Designing a minibinder against a bacterial DUF2116 family Zn-ribbon domain-containing protein

Target sequence: MKGCLECGRELLGRCDKKYCSDGCRNSYNNRVHREEMEESRLINRILNNNRKILKGLIIAGRRSSTLLELSEKGFNFRYSTSFEMKKNRKVVIYCYNYSYIIGSKGIVYVAQKII

Starting binder sequence: QQYPIDFSKGGEALFLYFAEIAQKVFSIKYPKKFSKEELEKYNKEFIEKYKNKKIKNMAELMDLYEEFLKEQ

Structure prediction before any mutation:
């Protein structure tokens, strides 16, 4: 039994039919678009929060932190804007105009990227 | 610009680096759940399980790593 992608009602007619009405088609497409925009906003919030944490360290004159301190501040290591592998096998991770390198013993070196 | 995390496309060094970072991050998130020996064992097992998989980015690797640890 084939159902409408939005409301679940039984579909009659062509086998390629996806919606029981134009209303359901529009509602489904609008909902899918809204869901995609919500995901993008979540990721942007995470990146902006990470940036604020790094900025705070730099403003305080700090050049390093720790994995523990960053975790306690709510830093999310899953997301970055980019990264770069250096010749010495170090990876520089960027969050907009800030950078960090995760070193040994949980030490994290932070800097402001020169634009 | 990000490099792909895909062994088959020359991304082995990057994969190993981020797997080590994931181990460190999740050992802090889940303190005292695993011994140091267990974490080293699980890191080796994670690498073996996923070294032939295409991993698109750091977020996916971190998700896979966390799911892997929850199964242990």
């Amino acid at each position: 039994m084939k159902g409408c992608l939005e409301c679940g009602r039984e579909l009659l007619g062509r086998c390629d039919k996806k919606y029981c009405s134009d209303g359901c088609r529009n509602s489904y497409n609008n909902r899918v678009h809204r869901e995609e925009m919500e995901e993008s906003r979540l990721i942007n919030r995470i990146l902006n929060n990470n940036r604020k944490i790094l900025k705070g360290l730099i403003i305080a004159g700090r050049r390093s932190s720790t994995l523990l301190e960053l975790s306690e501040k709510g830093f999310n290591f899953r997301y970055s804007t980019s990264f770069e592998m250096k010749k010495n096998r170090k990876v520089v991770i960027y969050c907009y105009n800030y950078s960090y390198i995760i070193g040994s013993k949980g030490i994290v070196y932070v800097a402001q990227k020169i634009i | 610009q990000q490099y792909p995390i895909d062994f088959s496309k020359g991304g082995e060094a990057l994969f190993l680096y981020f797997a080590e970072i994931a181990q460190k991050v999740f050992s802090i998130k889940y303190p005292k759940k695993f011994s140091k020996e267990e974490l080293e064992k699980y890191n080796k097992e994670f690498i073996e399980k996923y070294k032939n998989k295409k991993i698109k980015n750091m977020a996916e690797l971190m998700d896979l790593y966390e799911e892997f640890l929850k199964e242990q």

All structures and binding effects described here are computed, not measured.

Variant 1. The binder is changed by Val25→Ala, and what follows for predicted binding is a large impairment. In the starting design, Val25 of helix 1 rests against target Phe77. With alanine, no reliable complex emerges. Since this is the only swap, the branched side chain probably supplies hydrophobic packing that a methyl group cannot. The starting design remains the running best.

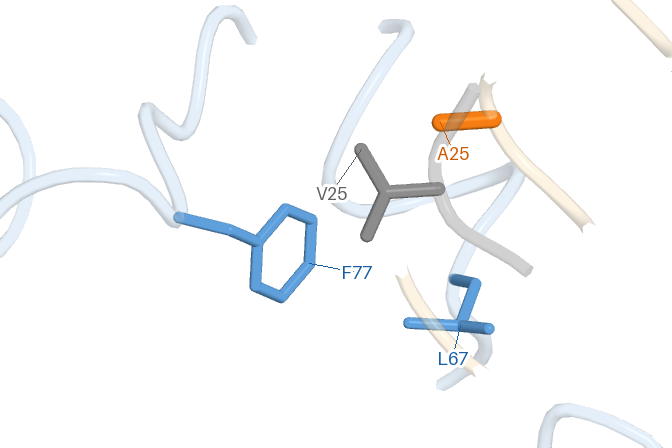
Val25→Ala, with the old side chain in gray, the new one in orange, and target Leu67 and Phe77 in blue. Only one of the repeated predictions is pictured each time, with dashes for its possible hydrogen bonds; some don't hold up in repeat predictions, and the text doesn't count them.

Variant 2. The Gln2→Asn/Leu14→Phe/Ala59→Tyr/Asp63→Glu variant is predicted to bind far less tightly than the running best. Beforehand, binder Leu14 lies against target Phe83 and Met85, while on helix 3, Ala59 meets target Tyr79 and Asp63 forms a salt bridge with target Arg78. These side chains all grow, so crowding is plausible, but the variant cannot be placed well enough to tell.

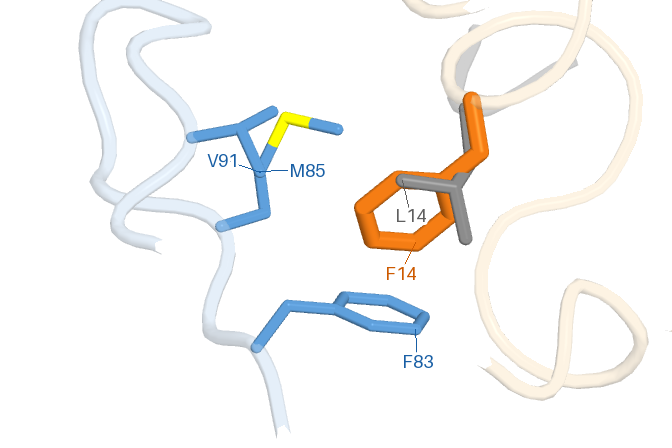
Leu14→Phe beside target Phe83, Met85 and Val91.

Variant 3. After Gln1→Phe/Ala13→Tyr/Tyr17→Phe/Asp63→Ala, modelled binding deteriorates. The new Tyr13 reaches target Met85 and Arg89 and hydrogen-bonds to the latter's backbone. However, Phe17 lacks the hydroxyl that bonded to the backbone of target Ile102, Ala63 gives up the salt bridge, and binder Leu14 loses target Met85. The losses seem to outweigh the gains.

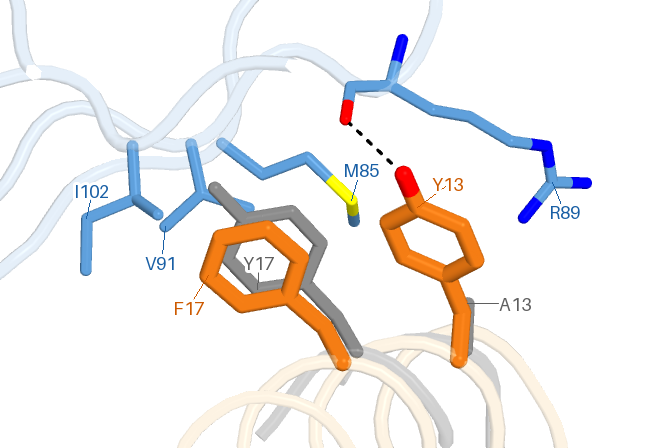
Tyr17→Phe/Ala13→Tyr with target Met85, Arg89, Val91 and Ile102.

Variant 4. The swap is Asp63→Arg alone, and the computed result is impaired binding. The salt bridge to target Arg78 gives way to a glancing contact between like charges, which suggests that the negative charge at this position is useful.

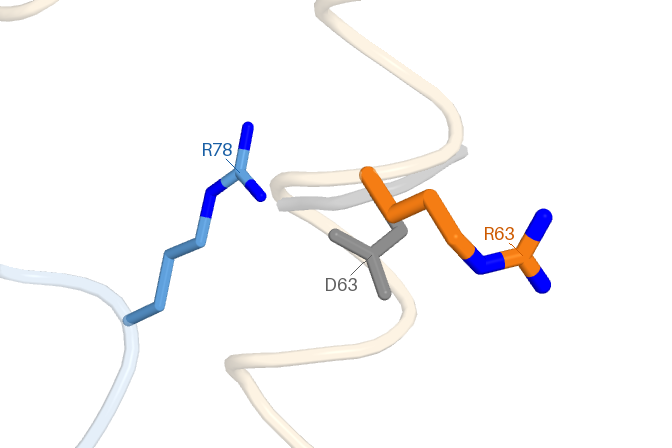
Asp63→Arg beside target Arg78.

Variant 5. The Tyr3→Phe variant is expected to bind about as tightly as the running best. Either ring at this loop position lies against target Phe83, so the hydroxyl appears to add little. The swap is not kept.

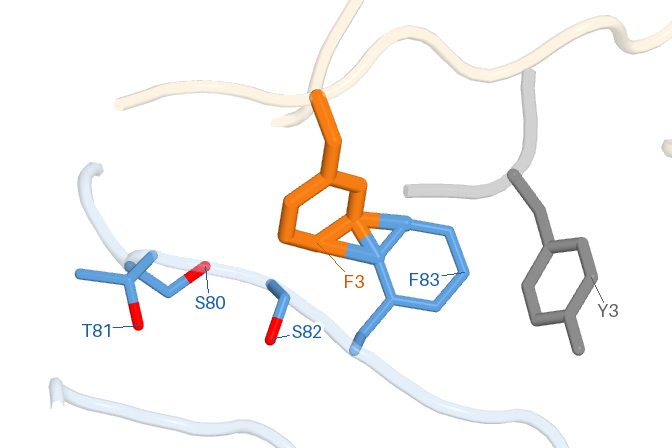
Tyr3→Phe near target Ser80, Thr81, Ser82 and Phe83, with the old binder laid onto the new pose.

Variant 6. After Tyr3→Trp/Pro4→Asn/Ala13→Glu/Ile28→Val, predicted binding improves. The larger ring of Trp3 settles against target Ile43 and Tyr79 instead of Phe83. Where Ala13 only grazed target Met85, Glu13 packs against it and against target Arg89, whose charge suits an acid. Val28 preserves contact with target Leu67 and Leu68, and position 4 has no steady partner before or after. No swap can be credited separately, and all four enter the new running best.

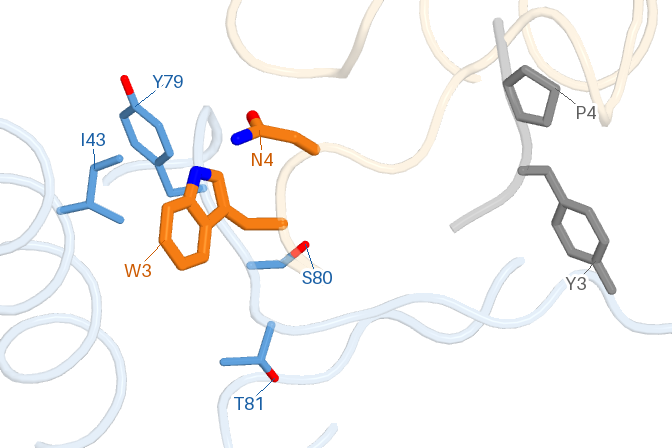
Tyr3→Trp/Pro4→Asn near target Ile43, Tyr79, Ser80 and Thr81, with the old binder laid onto the new pose.

Variant 7. The binder receives Phe18→Met, with essentially no net effect on computed binding. Phe18, in helix 1, only brushes target Val91 and Ile93, whereas the flexible methionine fits against Val91. One hydrophobic side chain seems to serve about as well as the other, and phenylalanine stays.

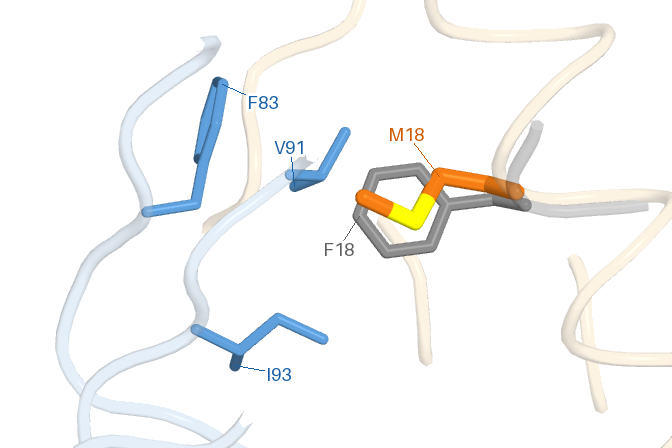
Phe18→Met with target Phe83, Val91 and Ile93.

Variant 8. The Leu14→Ile/Ala59→Tyr/Asp63→Tyr variant is modelled as binding much less tightly than the running best. Ile14 keeps the same partners as leucine, and both tyrosines lean on target Arg78, but the salt bridge from position 63 is gone. Aromatic packing may be a poor substitute for that charge pair, though the other swaps could share the cost.

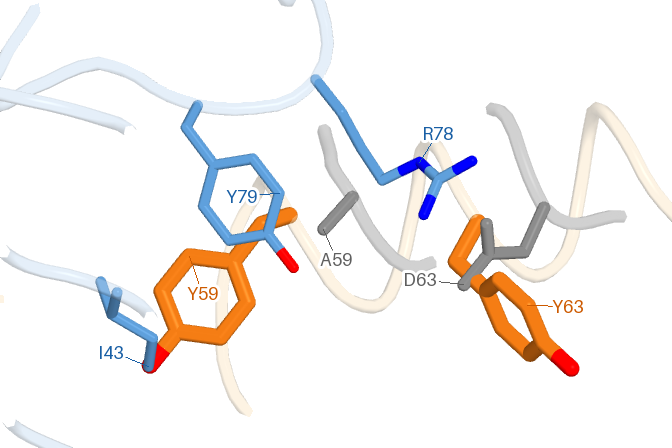
Ala59→Tyr/Asp63→Tyr with target Ile43, Arg78 and Tyr79.

Variant 9. After Gln2→Glu/Trp3→Phe/Lys44→Asn/Met62→Tyr, predicted binding deteriorates. The smaller Phe3 retains target Ile43 but loses Tyr79, and Glu2 gives up light contact with target Thr81 and Ser82. Position 44, in helix 2, has no lasting contact either way. Tyr62 adds target Phe77 to the Arg78 contact that methionine made, and binder Met58 gains target Tyr79. These gains around helix 3 may fail to repay the losses in the loop.

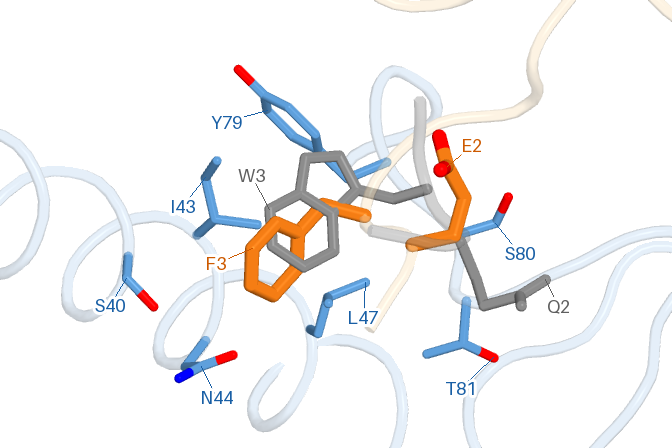
Trp3→Phe/Gln2→Glu among target residues including Ile43, Tyr79, Ser80 and Thr81.

Variant 10. The binder is changed by Tyr17→Gln/Phe18→Ile/Asp63→Trp, and modelled binding is severely impaired. The swaps remove aromatic rings near target Val91 and replace an acid paired with target Arg78 by a bulky, neutral ring. Either change could matter, but there is no trustworthy arrangement of the complex to examine.

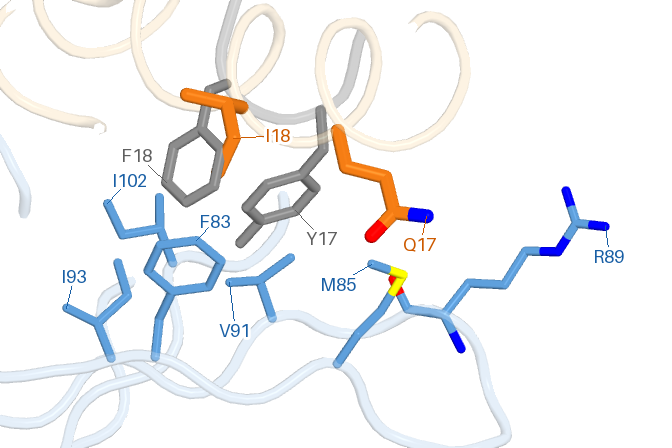
Tyr17→Gln/Phe18→Ile with target Phe83, Met85, Arg89, Val91, Ile93 and Ile102.

Variant 11. The Met62→Ser/Asp63→Tyr/Glu66→Trp variant is predicted to bind far less tightly than the running best. All three original residues engage target Arg78 from helix 3, methionine by packing and the acids by salt bridges. The variant finds no well-defined position on the target, plausibly because it strips away both kinds of support.

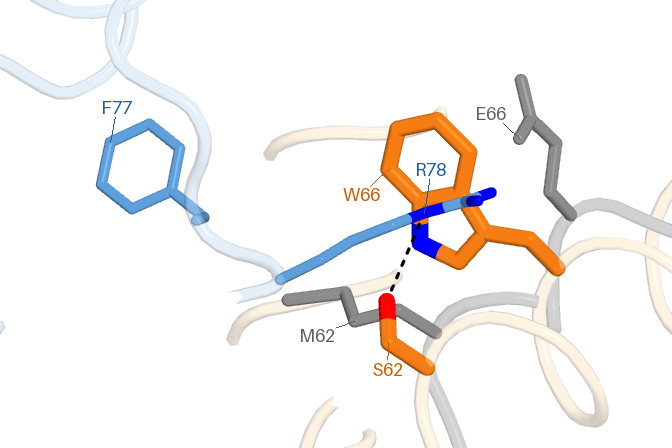
Met62→Ser/Glu66→Trp beside target Phe77 and Arg78.

Variant 12. After Leu14→Tyr/Met62→Lys/Asp63→Ala, computed binding deteriorates sharply. The new contacts are uncertain, so we reason from the old ones. Lysine brings a positive charge toward target Arg78 just as a neighbouring acid is removed, and tyrosine may fit poorly where leucine met target Phe83 and Met85.

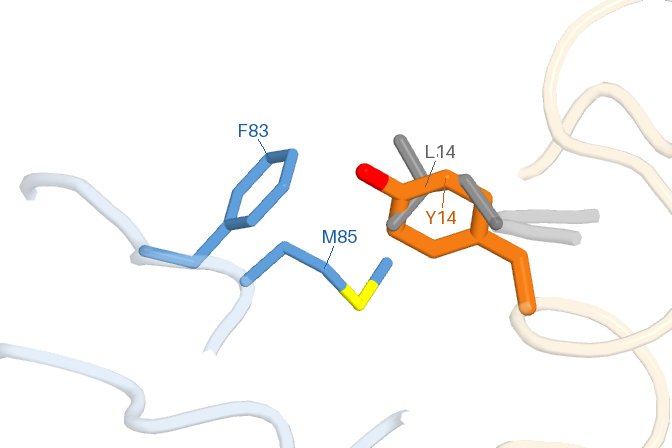
Leu14→Tyr beside target Phe83 and Met85.

Variant 13. The swaps are Glu13→Arg/Tyr17→Val/Val28→Leu/Met62→Glu, and a large impairment of binding is predicted. Arg13 could repel target Arg89, while the other swaps alter side chains that packed against target Val91, Leu67, Leu68 and Arg78. No dependable structure results, and the causes cannot be separated.

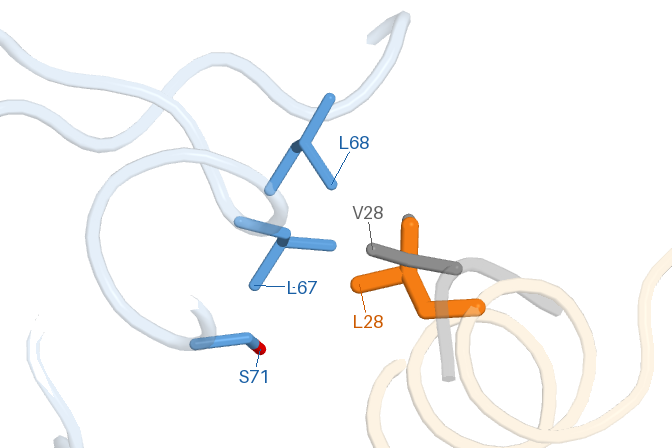
Val28→Leu with target Leu67, Leu68 and Ser71.

Variant 14. The Ile21→Val/Val28→Phe/Ala59→Tyr variant is expected to bind much less tightly than the running best. It shortens the side chain touching target Ile102 and puts rings where smaller residues met target Leu67, Leu68 and Tyr79. A mismatch in shape is a reasonable guess, although the binder's placement is unresolved.

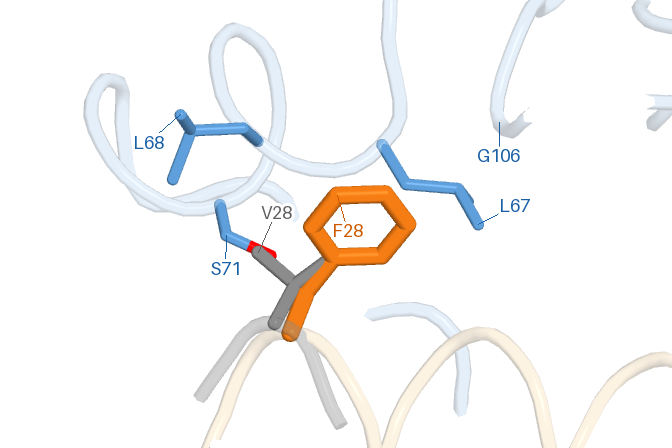
Val28→Phe with target Leu67, Leu68, Ser71 and Gly106.

Variant 15. After Tyr17→His/Lys24→Arg/Ala59→Leu/Glu66→Leu, modelled binding deteriorates greatly. In the running best, Lys24 hydrogen-bonds to the backbone of target Gly103, and Glu66 pairs with target Arg78. Leucine cannot form that salt bridge, and packing at target Val91 and Tyr79 may also suffer. Without a convincing complex, these remain possibilities.

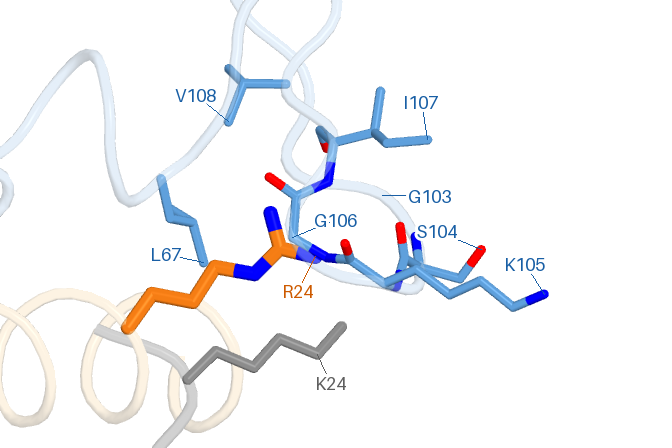
Lys24→Arg near target Leu67 and Gly103 through Val108, with the variant laid onto the earlier design's pose.

Variant 16. The binder is changed by Tyr17→Ala, and what follows for predicted binding is enhancement. Tyr17 lay against target Val91, whereas alanine touches target Arg89. Binder Glu13 now forms a salt bridge with that arginine, binder Leu16 packs against it, and binder Ile21 moves from target Ile102 to Val91. Removing the ring apparently lets the arginine settle along helix 1. Earlier replacements of Tyr17 were larger than alanine and came with other swaps, so they do not contradict this reading. This variant becomes the running best.

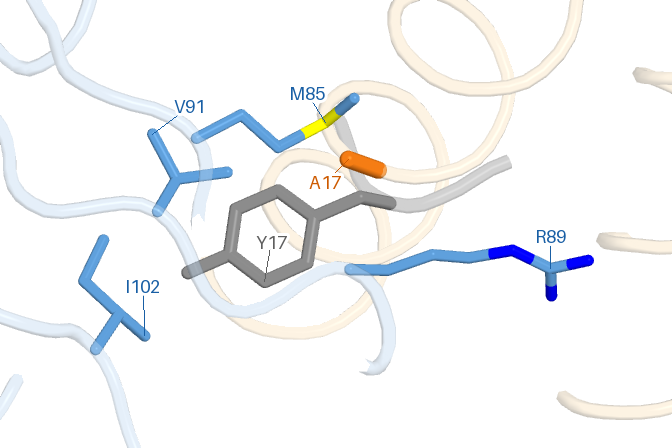
Tyr17→Ala with target Met85, Arg89, Val91 and Ile102.

Variant 17. The Phe18→Met/Pro31→Ala/Asn43→His variant is predicted to bind more tightly than the running best. Phe18 by now contacts target Phe83 and Val91, and methionine keeps only Phe83. Binder Lys24 gains a hydrogen bond to the backbone of target Ile102 and packing against Gly103. Binder positions 31 and 43 make no steady contact, though replacing proline may stabilize helix 1. Phe18→Met alone was neutral in an earlier background, and the contacts do not show which swap helps here. All three are kept.

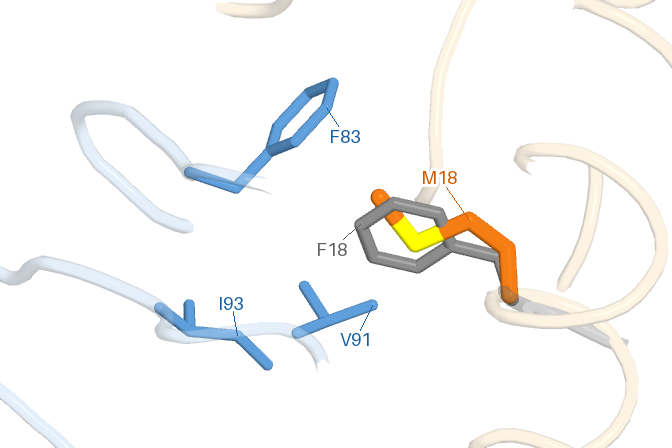
Phe18→Met beside target Phe83, Val91 and Ile93.

Variant 17 is the best design overall, with a confidently modelled interface and far better predicted binding than the start.

Final binder sequence: QQWNIDFSKGGEELFLAMAEIAQKVFSVKYAKKFSKEELEKYHKEFIEKYKNKKIKNMAELMDLYEEFLKEQ

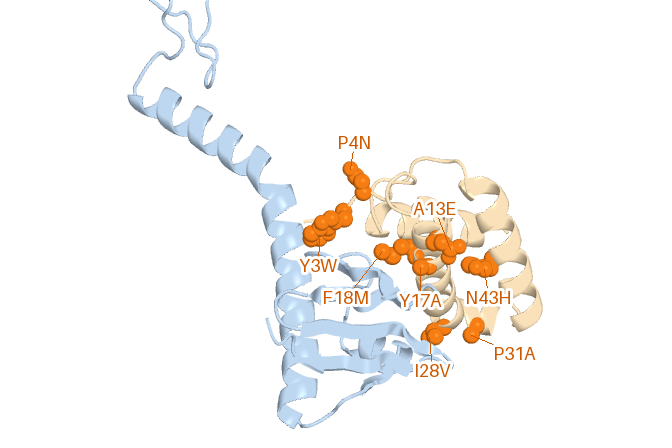
The final complex, with the target in pale blue, the binder in pale orange, and side chains that differ from the start as orange spheres.

The predictions favor an interface carried by binder helices 1 and 3. Helix 1 supplies moderately sized hydrophobic side chains: Leu14 on target Phe83 and Met85, Met18 on Phe83, Ile21 on Val91, Val25 on Phe77, and Val28 on Leu67 and Leu68. Around target Arg89, the favored arrangement is a small Ala17, a nonpolar Leu16 and the acids Glu13 and Glu20. Binder Lys24 donates a hydrogen bond to the target backbone. On helix 3, the small Ala59 and flexible Met62 cover target Phe77 through Tyr79, while Asp63 answers the charge of target Arg78.

Single swaps argue against trimming binder Val25 to alanine, reversing the charge at 63, or retaining tyrosine at 17. Variants that replace binder Leu14 or Met62, or enlarge Val28 or Ala59, also fare worse in the predictions, but those warnings are less certain because each of those swaps came with others.